User: A tryptophan sits on a helix of this universal stress protein from Alphaproteobacteria, facing a nanobody binder.

Target: MADQQNHIPGKITYLVSVDESDDCRVAMRMAALRARNTGGQVVLLYVIEPASFQHWGAVSEVMVEERRQEAEERLQTLAAEVHDYADIRPVLFVEEGSKLEQILKLIDNEPDIHAMVLGCAPEGKGSNDLVQELSNELTKRLRIPLLIVPGNLTDEQIKNLT

Starting nanobody: QVQLVESGGRLVQTGGSLRLSCAASGDIFSIYLLGWFRQAPGKEREFVAAIRGKDDSTYYADSVAGRFTISRDNAKNTVALQMNSLKPEDTAIYYCAAKVKEAPGKYKDYWGQGTQVTVSS

The two are predicted to dock like this:
Amino acid sequence: MADQQNHIPGKITYLVSVDESDDCRVAMRMAALRARNTGGQVVLLYVIEPASFQHWGAVSEVMVEERRQEAEERLQTLAAEVHDYADIRPVLFVEEGSKLEQILKLIDNEPDIHAMVLGCAPEGKGSNDLVQELSNELTKRLRIPLLIVPGNLTDEQIKNLT
Amino acid sequence: QVQLVESGGRLVQTGGSLRLSCAASGDIFSIYLLGWFRQAPGKEREFVAAIRGKDDSTYYADSVAGRFTISRDNAKNTVALQMNSLKPEDTAIYYCAAKVKEAPGKYKDYWGQGTQVTVSS
């Protein structure tokens, strides 16, 4: 891994995992403003989890392709929001597999990713499974810090924290 | 919400034919896939055939290809499984299933109650 060759001190590349829900927007906006303030970058990763349709036999290949097209459209929408919010053109990835494994793989393969931002759902308002899974990896495979933020922050609060 | 009701299961002889039918009701315009699964005693439920809501493309498990035909009547929101050259190993409870697209990237499977097919030697 050649992770020391391309780092510019003070410029931080933030990874955000995104999906079709609105829950990813607080983490995305936090990452975008922190990256803008340091001249850094945002990486958006959409993971397609094919396990939910692999039981449908021969049709699964068609389903994966359609899911990829939907993911790409979603990423273009979110990239436009990052650009509008922070004047950054993010780097976009679509991967297939389990979300945890694809996040860890991307971090291993992209030495420029220096931190990951995760939104934490308010009590009773959603799942924090990914936050828990990635936190468990801190002593194992994870080589970058996690910035875990409350998922209910307002835009003003996000600006005050960046 | 989608409701699925199967019919047509019965006892048939080896080499015989049987047609199963499934009526879909509820939010039928969100159906992405409609199809059939089966479960023999002591085995896991397995895929049999599917028809795609968008373009009526059909897909079959290798074990039934060439013997079974899935078809859909879009006007009546029914799917049928024509089963020819039946074998004792086709004996199972046959379930109608629908995969519904509830939102972009969000899918849910719905299942009927099942209909018993028994193929005697």
């Amino acid at each position: 891994m050649a992770d020391q060759q391309n780092h510019i001190p003070g410029k931080i590349t933030y990874l955000v995992s995104v999906d079709e829900s609105d829950d990813c927007r607080v983490a995305m906006r936090m990452a975008a403003l922190r990256a803008r303030n340091t001249g850094g970058q945002v990486v958006l990763l959409y993971v397609i989890e094919p396990a939910s349709f692999q039981h449908w036999g021969a049709v699964s290949e068609v389903m994966v392709e359609e899911r990829r097209q939907e993911a790409e459209e979603r990423l273009q929408t979110l990239a436009a929001e990052v650009h509008d919010y922070a004047d950054i053109r993010p780097v976009l990835f679509v991967e297939e597999g389990s979300k945890l494994e694809q996040i860890l793989k991307l971090i291993d393969n992209e030495p420029d990713i220096h931190a990951m931002v995760l939104g934490c759902a308010p009590e009773g308002k959603g799942s924090n499974d990914l936050v828990q899974e990635l936190s468990n990896e801190l002593t194992k495979r994870l080589r970058i810090p996690l910035l875990i933020v409350p998922g209910n922050l307002t835009d003003e609060q996000i600006k005050n924290l960046t | 919400q989608v409701q699925l009701v199967e019919s047509g299961g019965r006892l048939v002889q080896t080499g015989g034919s049987l047609r199963l039918s499934c009526a879909a009701s509820g939010d039928i315009f969100s159906i992405y896939l409609l199809g059939w699964f089966r479960q023999a005693p002591g085995k896991e439920r397995e895929f049999v055939a599917a028809i795609r809501g968008k373009d009526d493309s059909t897909y079959y498990a290798d074990s039934v290809a060439g013997r079974f035909t899935i078809s859909r009547d879009n006007a009546k929101n029914t799917v049928a499984l024509q089963m020819n050259s039946l074998k004792p190993e086709d004996t199972a409870i046959y379930y109608c299933a629908a995969k519904v697209k509830e939102a972009p990237g969000k899918y849910k499977d719905y299942w009927g109650q099942g209909t018993q097919v028994t193929v005697s030697s």

With each chain numbered sequentially, not by an antibody scheme, what surrounds that tryptophan?

Model: It is the target's W56, and the binder's L33, F37, F47, A50, A97, K99 and D109 gather around it. The target's surface continues through nonpolar V59, V62 and M63 to charged E66, R67 and E70. All structures and binding effects here are computed estimates, untested by experiment.

User: The first step is L33S+G35R+D109K. The binder's L33 packs on the target's W56, V59 and M63, G35 grazes W56, and D109 hydrogen-bonds to it. Does this impair binding?

Model: Yes, predicted binding is severely impaired. No reliable pose emerges. All three mutations border W56, so its surroundings are probably disrupted, but this step cannot single out a cause.

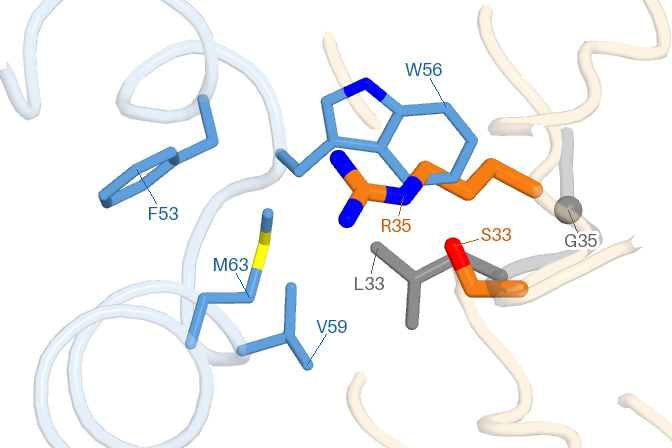
L33S and G35R laid onto the earlier pose, with old side chains gray, new ones orange, and target residues F53, W56, V59 and M63 blue. Here and below, any dashes link polar atoms that lie close in one sampled model; only those that persist from model to model count as bonds in the text.

User: Take L33I+A98M+Y107D. L33 lies on that nonpolar patch, while in CDR3, A98 brushes W56 and Y107 rests on R67. Would the binder lose grip?

Model: No, its predicted grip stays about the same, so the baseline, the best design so far, stands. I33 keeps leucine's partners, M98 still only brushes W56, and D107 forms a salt bridge with R67. D109 loses its hydrogen bond to W56 and Y32 shifts toward R67 and E70, so gains and losses may cancel.

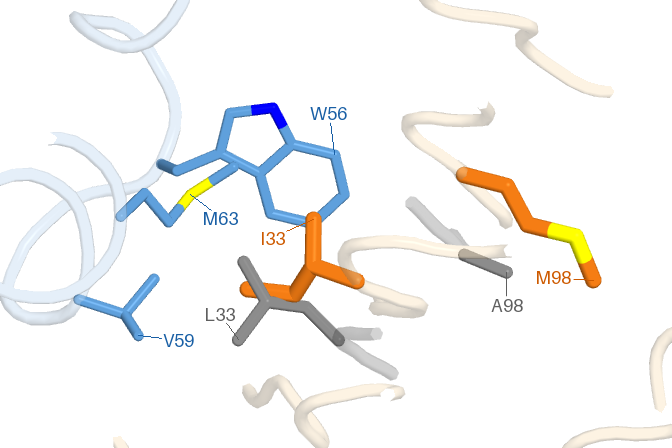
L33I and A98M beside the target's W56, V59 and M63.

User: A97 in CDR3 packs against W56. Is binding better after A97F, or not?

Model: It's predicted to be worse. F97 still meets W56, but the binder's A50 loses that contact, F47 leaves the target's G57, and K99 loses a hydrogen bond to the target backbone. The ring probably crowds a space that suits alanine.

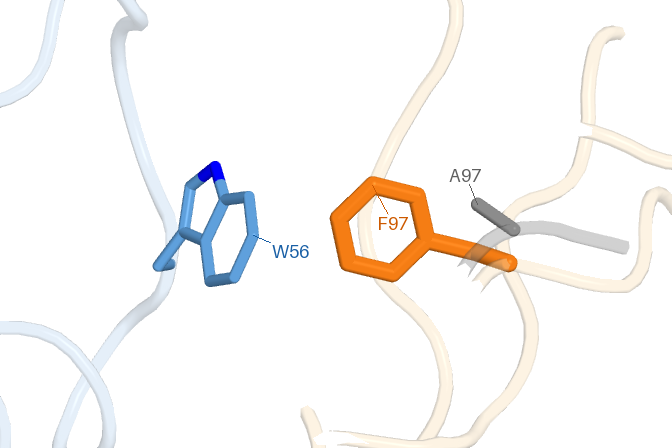
A97F beside the target's W56.

User: Y107 leans on the target's R67. Is Y107E an upgrade over the baseline?

Model: Yes, it's a predicted upgrade and becomes the baseline. E107 makes a salt bridge with R67, which apparently outweighs having the target's negative E70 close by.

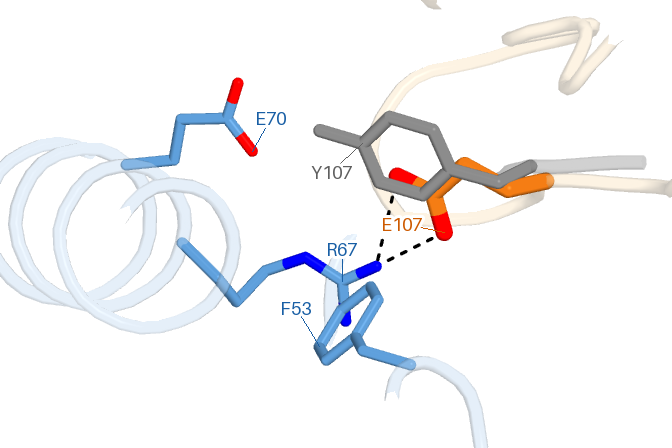
Y107E with the target's F53, R67 and E70.

User: K54 in CDR2 only skims the target's E66. Does K54M impair binding?

Model: No, predicted binding is left about intact, and the baseline stays. M54 makes no lasting contact, suggesting that this peripheral position contributes little.

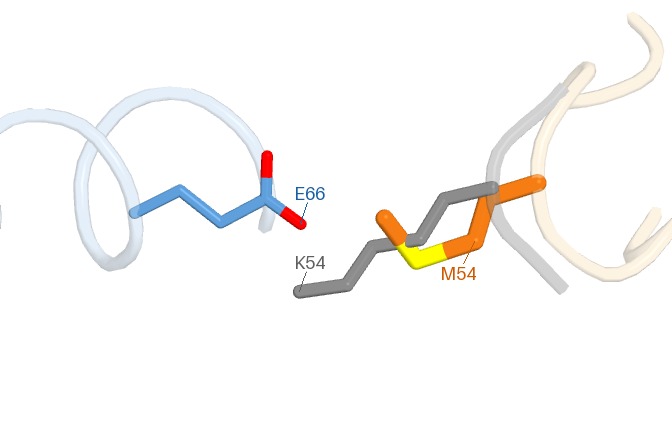
K54M near the target's E66.

User: Consider G105P+K106Y+E107H in CDR3. G105 grazes the target's E20 and R67, K106 has no regular partner, and E107 pairs with R67. Would the grip loosen?

Model: Yes, the modeled grip loosens sharply. P105 meets the target's D19, Y106 finds no partner, and H107 scarcely reaches R67. The lost salt bridge and a stiffer loop are both plausible causes.

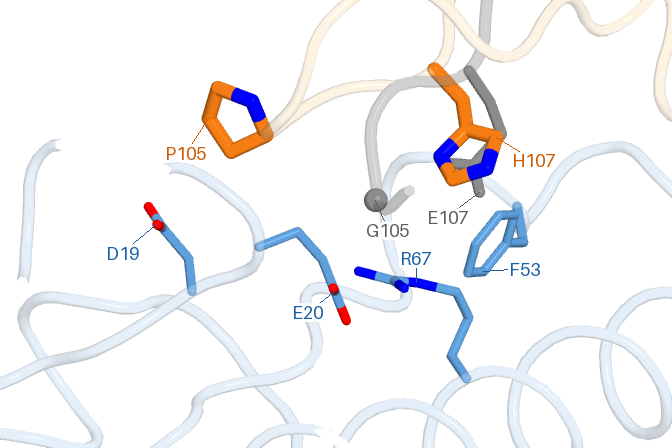
E107H and G105P with the target's D19, E20, F53 and R67.

User: In CDR1, Y32 packs on M63 and hydrogen-bonds to E66, and L33 covers W56, V59 and M63. Is binding better after Y32R+L33D?

Model: Not better; it's predicted to be about unchanged, so neither is kept. R32 forms a salt bridge with E70, while D33 touches W56 and M63 but not V59. The new charge pair may offset poorer nonpolar packing.

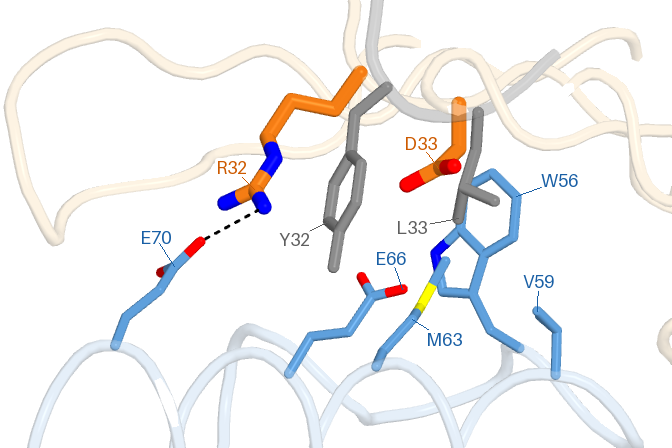
L33D and Y32R with the target's W56, V59, M63, E66 and E70.

User: K101 in CDR3 has a salt bridge to the target's E70. Is K101R an upgrade?

Model: No, it's a sideways move in the predictions, and lysine stays. Arginine keeps the bridge but lies near the target's positive R67, so it seems to offer no net benefit.

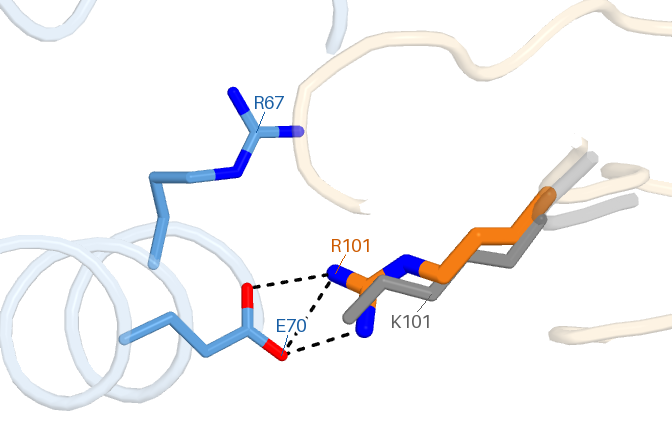
K101R with the target's R67 and E70.

User: R52 in CDR2 forms a salt bridge with E66, and P104 in CDR3 packs on E20. Does R52N+P104K impair binding?

Model: Yes, predicted binding is badly impaired. N52 makes only a neutral hydrogen bond to E66, and K104 sits against the target's S21, pairing with D23. That new bridge evidently fails to make up for losing arginine's charge, proline's rigidity, or both.

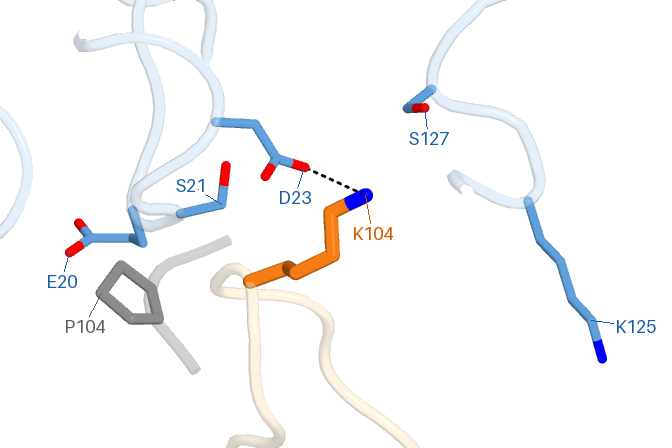
P104K, with the old binder laid onto the new pose, near the target's E20, S21, D23, K125 and S127.

User: What about G35R alone, where glycine just brushes W56? Would the binder lose grip?

Model: Yes, its predicted grip is far weaker, again with no reliable pose. Arginine probably takes space that W56 needs. This mutation could account for the first step's result by itself, leaving L33S and D109K unjudged.

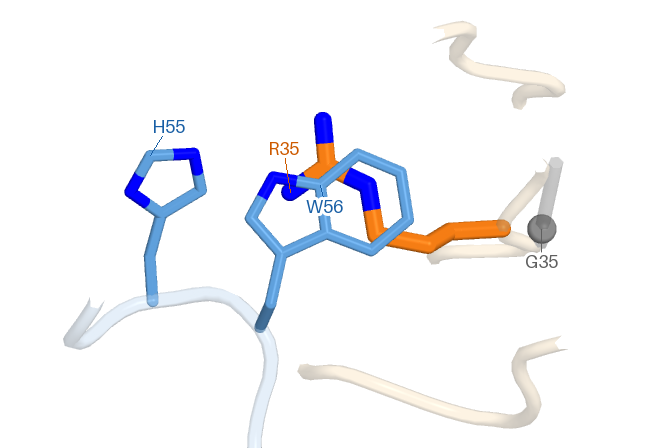
G35R laid onto the earlier pose, beside the target's H55 and W56.

User: Next is L33D+G105L. L33 packs on W56, V59 and M63, and G105 lightly touches E20 and R67. Is binding better, or not?

Model: Better, the predictions say, and both mutations join the baseline. D33 keeps only W56, but L105 nestles against the target's Y46, R67, E70, A71 and R74, while its backbone hydrogen-bonds to R67 and E70. Filling this second patch is the likely gain, though the leucine is not tried alone.

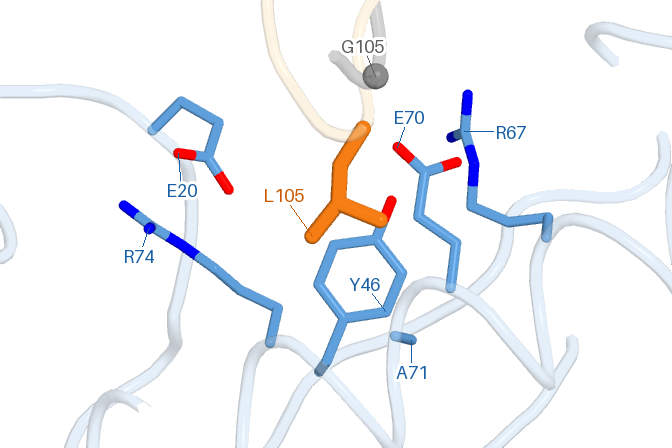
G105L among the target's E20, Y46, R67, E70, A71 and R74.

User: Y32 now has no stable contact, K99 packs on W56 and M63, and E107 pairs with R67. Is Y32R+K99D+E107Y an upgrade?

Model: Yes, a predicted upgrade, and all three carry forward. R32 forms salt bridges with E66 and E70. D99 keeps lysine's packing partners and takes over the bridge to R67, while Y107 rests on R67 and hydrogen-bonds to E70. L105 loses touch with R67, but overall the charges appear better matched. No single mutation can claim the gain.

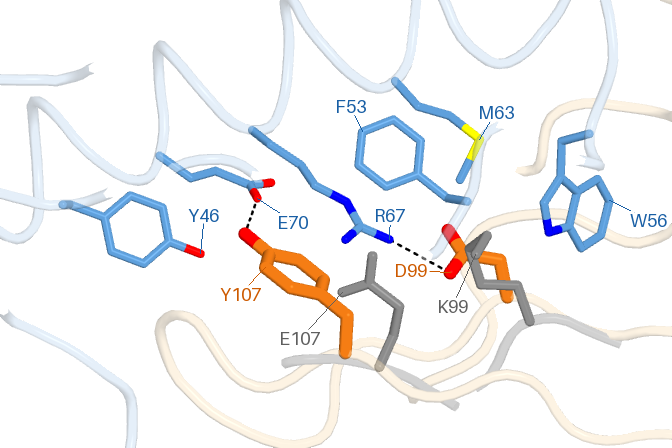
K99D and E107Y with the target's Y46, F53, W56, M63, R67 and E70.

User: G35 still makes only glancing contact with W56. Does G35K impair binding?

Model: Yes, heavily, according to the prediction. K35 packs on W56, but the binder's D109 loses its hydrogen bonds to H55 and W56, and Y59 leaves the target's A58. As with arginine, a long, charged side chain seems not to fit here.

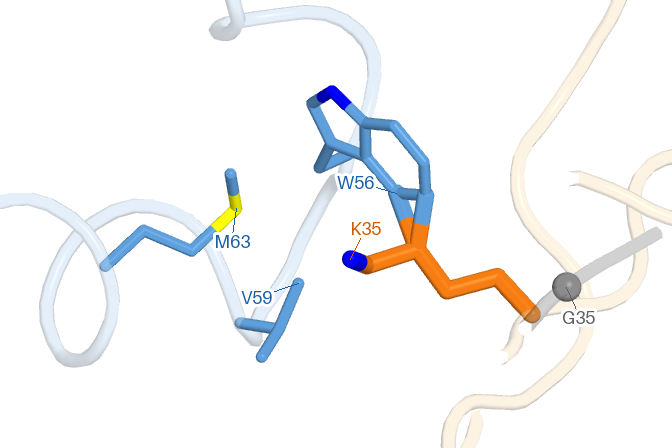
G35K beside the target's W56, V59 and M63.

User: D33 now only skims W56, V59 and M63, and K106 packs on E20. Would D33H+K106R loosen the grip?

Model: No, the predicted grip tightens, making this the baseline. H33 packs on that nonpolar patch and hydrogen-bonds to E66, while R106 keeps the E20 contact. A ring with polar nitrogens plausibly suits this border between nonpolar and acidic surface, although the two mutations are not separated.

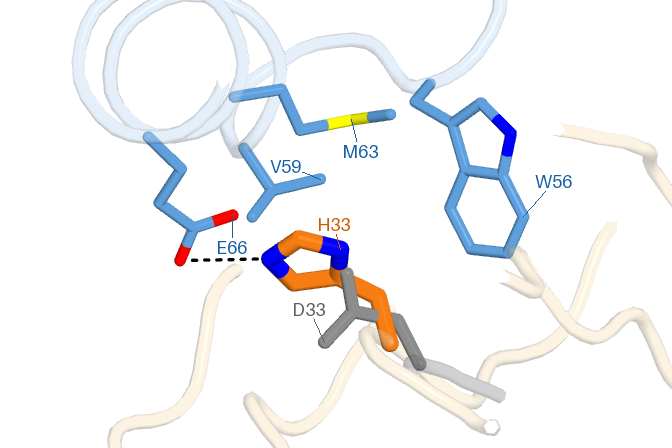
D33H with the target's W56, V59, M63 and E66.

User: The binder's Y59 in CDR2 covers the target's A58, V59 and V62, and L105 packs on E20, Y46, A71 and R74. Is binding better after Y59R+L105R?

Model: No, it's predicted to be much worse. R59 loses V62, R105 retains only a faint touch on E20, and P104 comes away from R74. Both mutations put charge where uncharged side chains packed well, so either may be responsible.

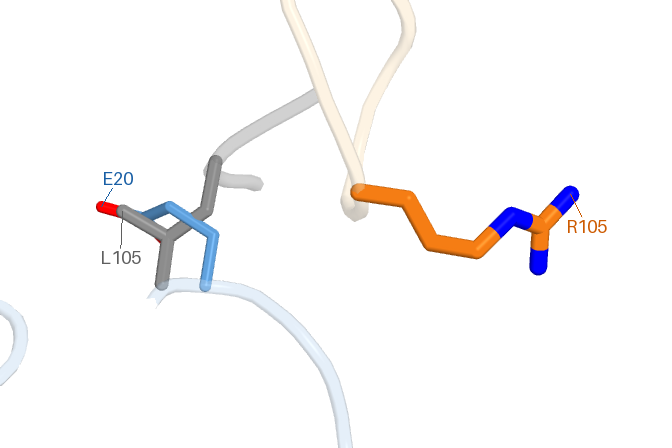
L105R, with the old binder laid onto the new pose, near the target's E20.

User: Which design comes out best?

Model: The baseline reached with D33H+K106R. Relative to the start, it carries Y32R+L33H+K99D+G105L+K106R, and it is predicted to bind far better, with a confidently modeled interface.

Final nanobody: QVQLVESGGRLVQTGGSLRLSCAASGDIFSIRHLGWFRQAPGKEREFVAAIRGKDDSTYYADSVAGRFTISRDNAKNTVALQMNSLKPEDTAIYYCAADVKEAPLRYKDYWGQGTQVTVSS

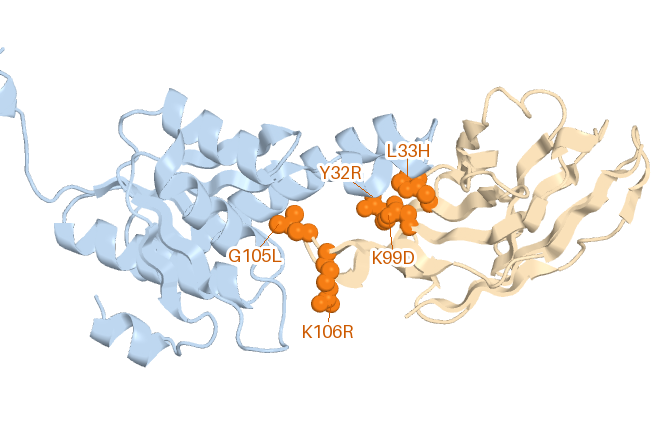
The whole final complex, with the target pale blue, the binder pale orange, and side chains that differ from the start as orange spheres.

User: So what does this target want from a binder?

Model: The predictions favor an uncrowded pocket for the target's W56, lined by the binder's F37, F47 and A50, with G35 and A97 kept small and D109 supplying hydrogen bonds. Beside it, they favor H33 and Y59 covering the target's nonpolar V59, V62 and M63, and a hydrophobic L105 reaching the patch around Y46 and A71.

Along the charged stretch, they favor positive binder residues at 32, 52 and 101 facing E66 and E70, and an acidic partner for R67, either E107 or D99 with tyrosine at 107.

The clearest things to avoid are long, positive side chains at binder position 35 and a bulky ring at 97. Proline or arginine at 105, arginine at 59, and replacing R52 or P104 also look risky, though that evidence comes only from combined mutations.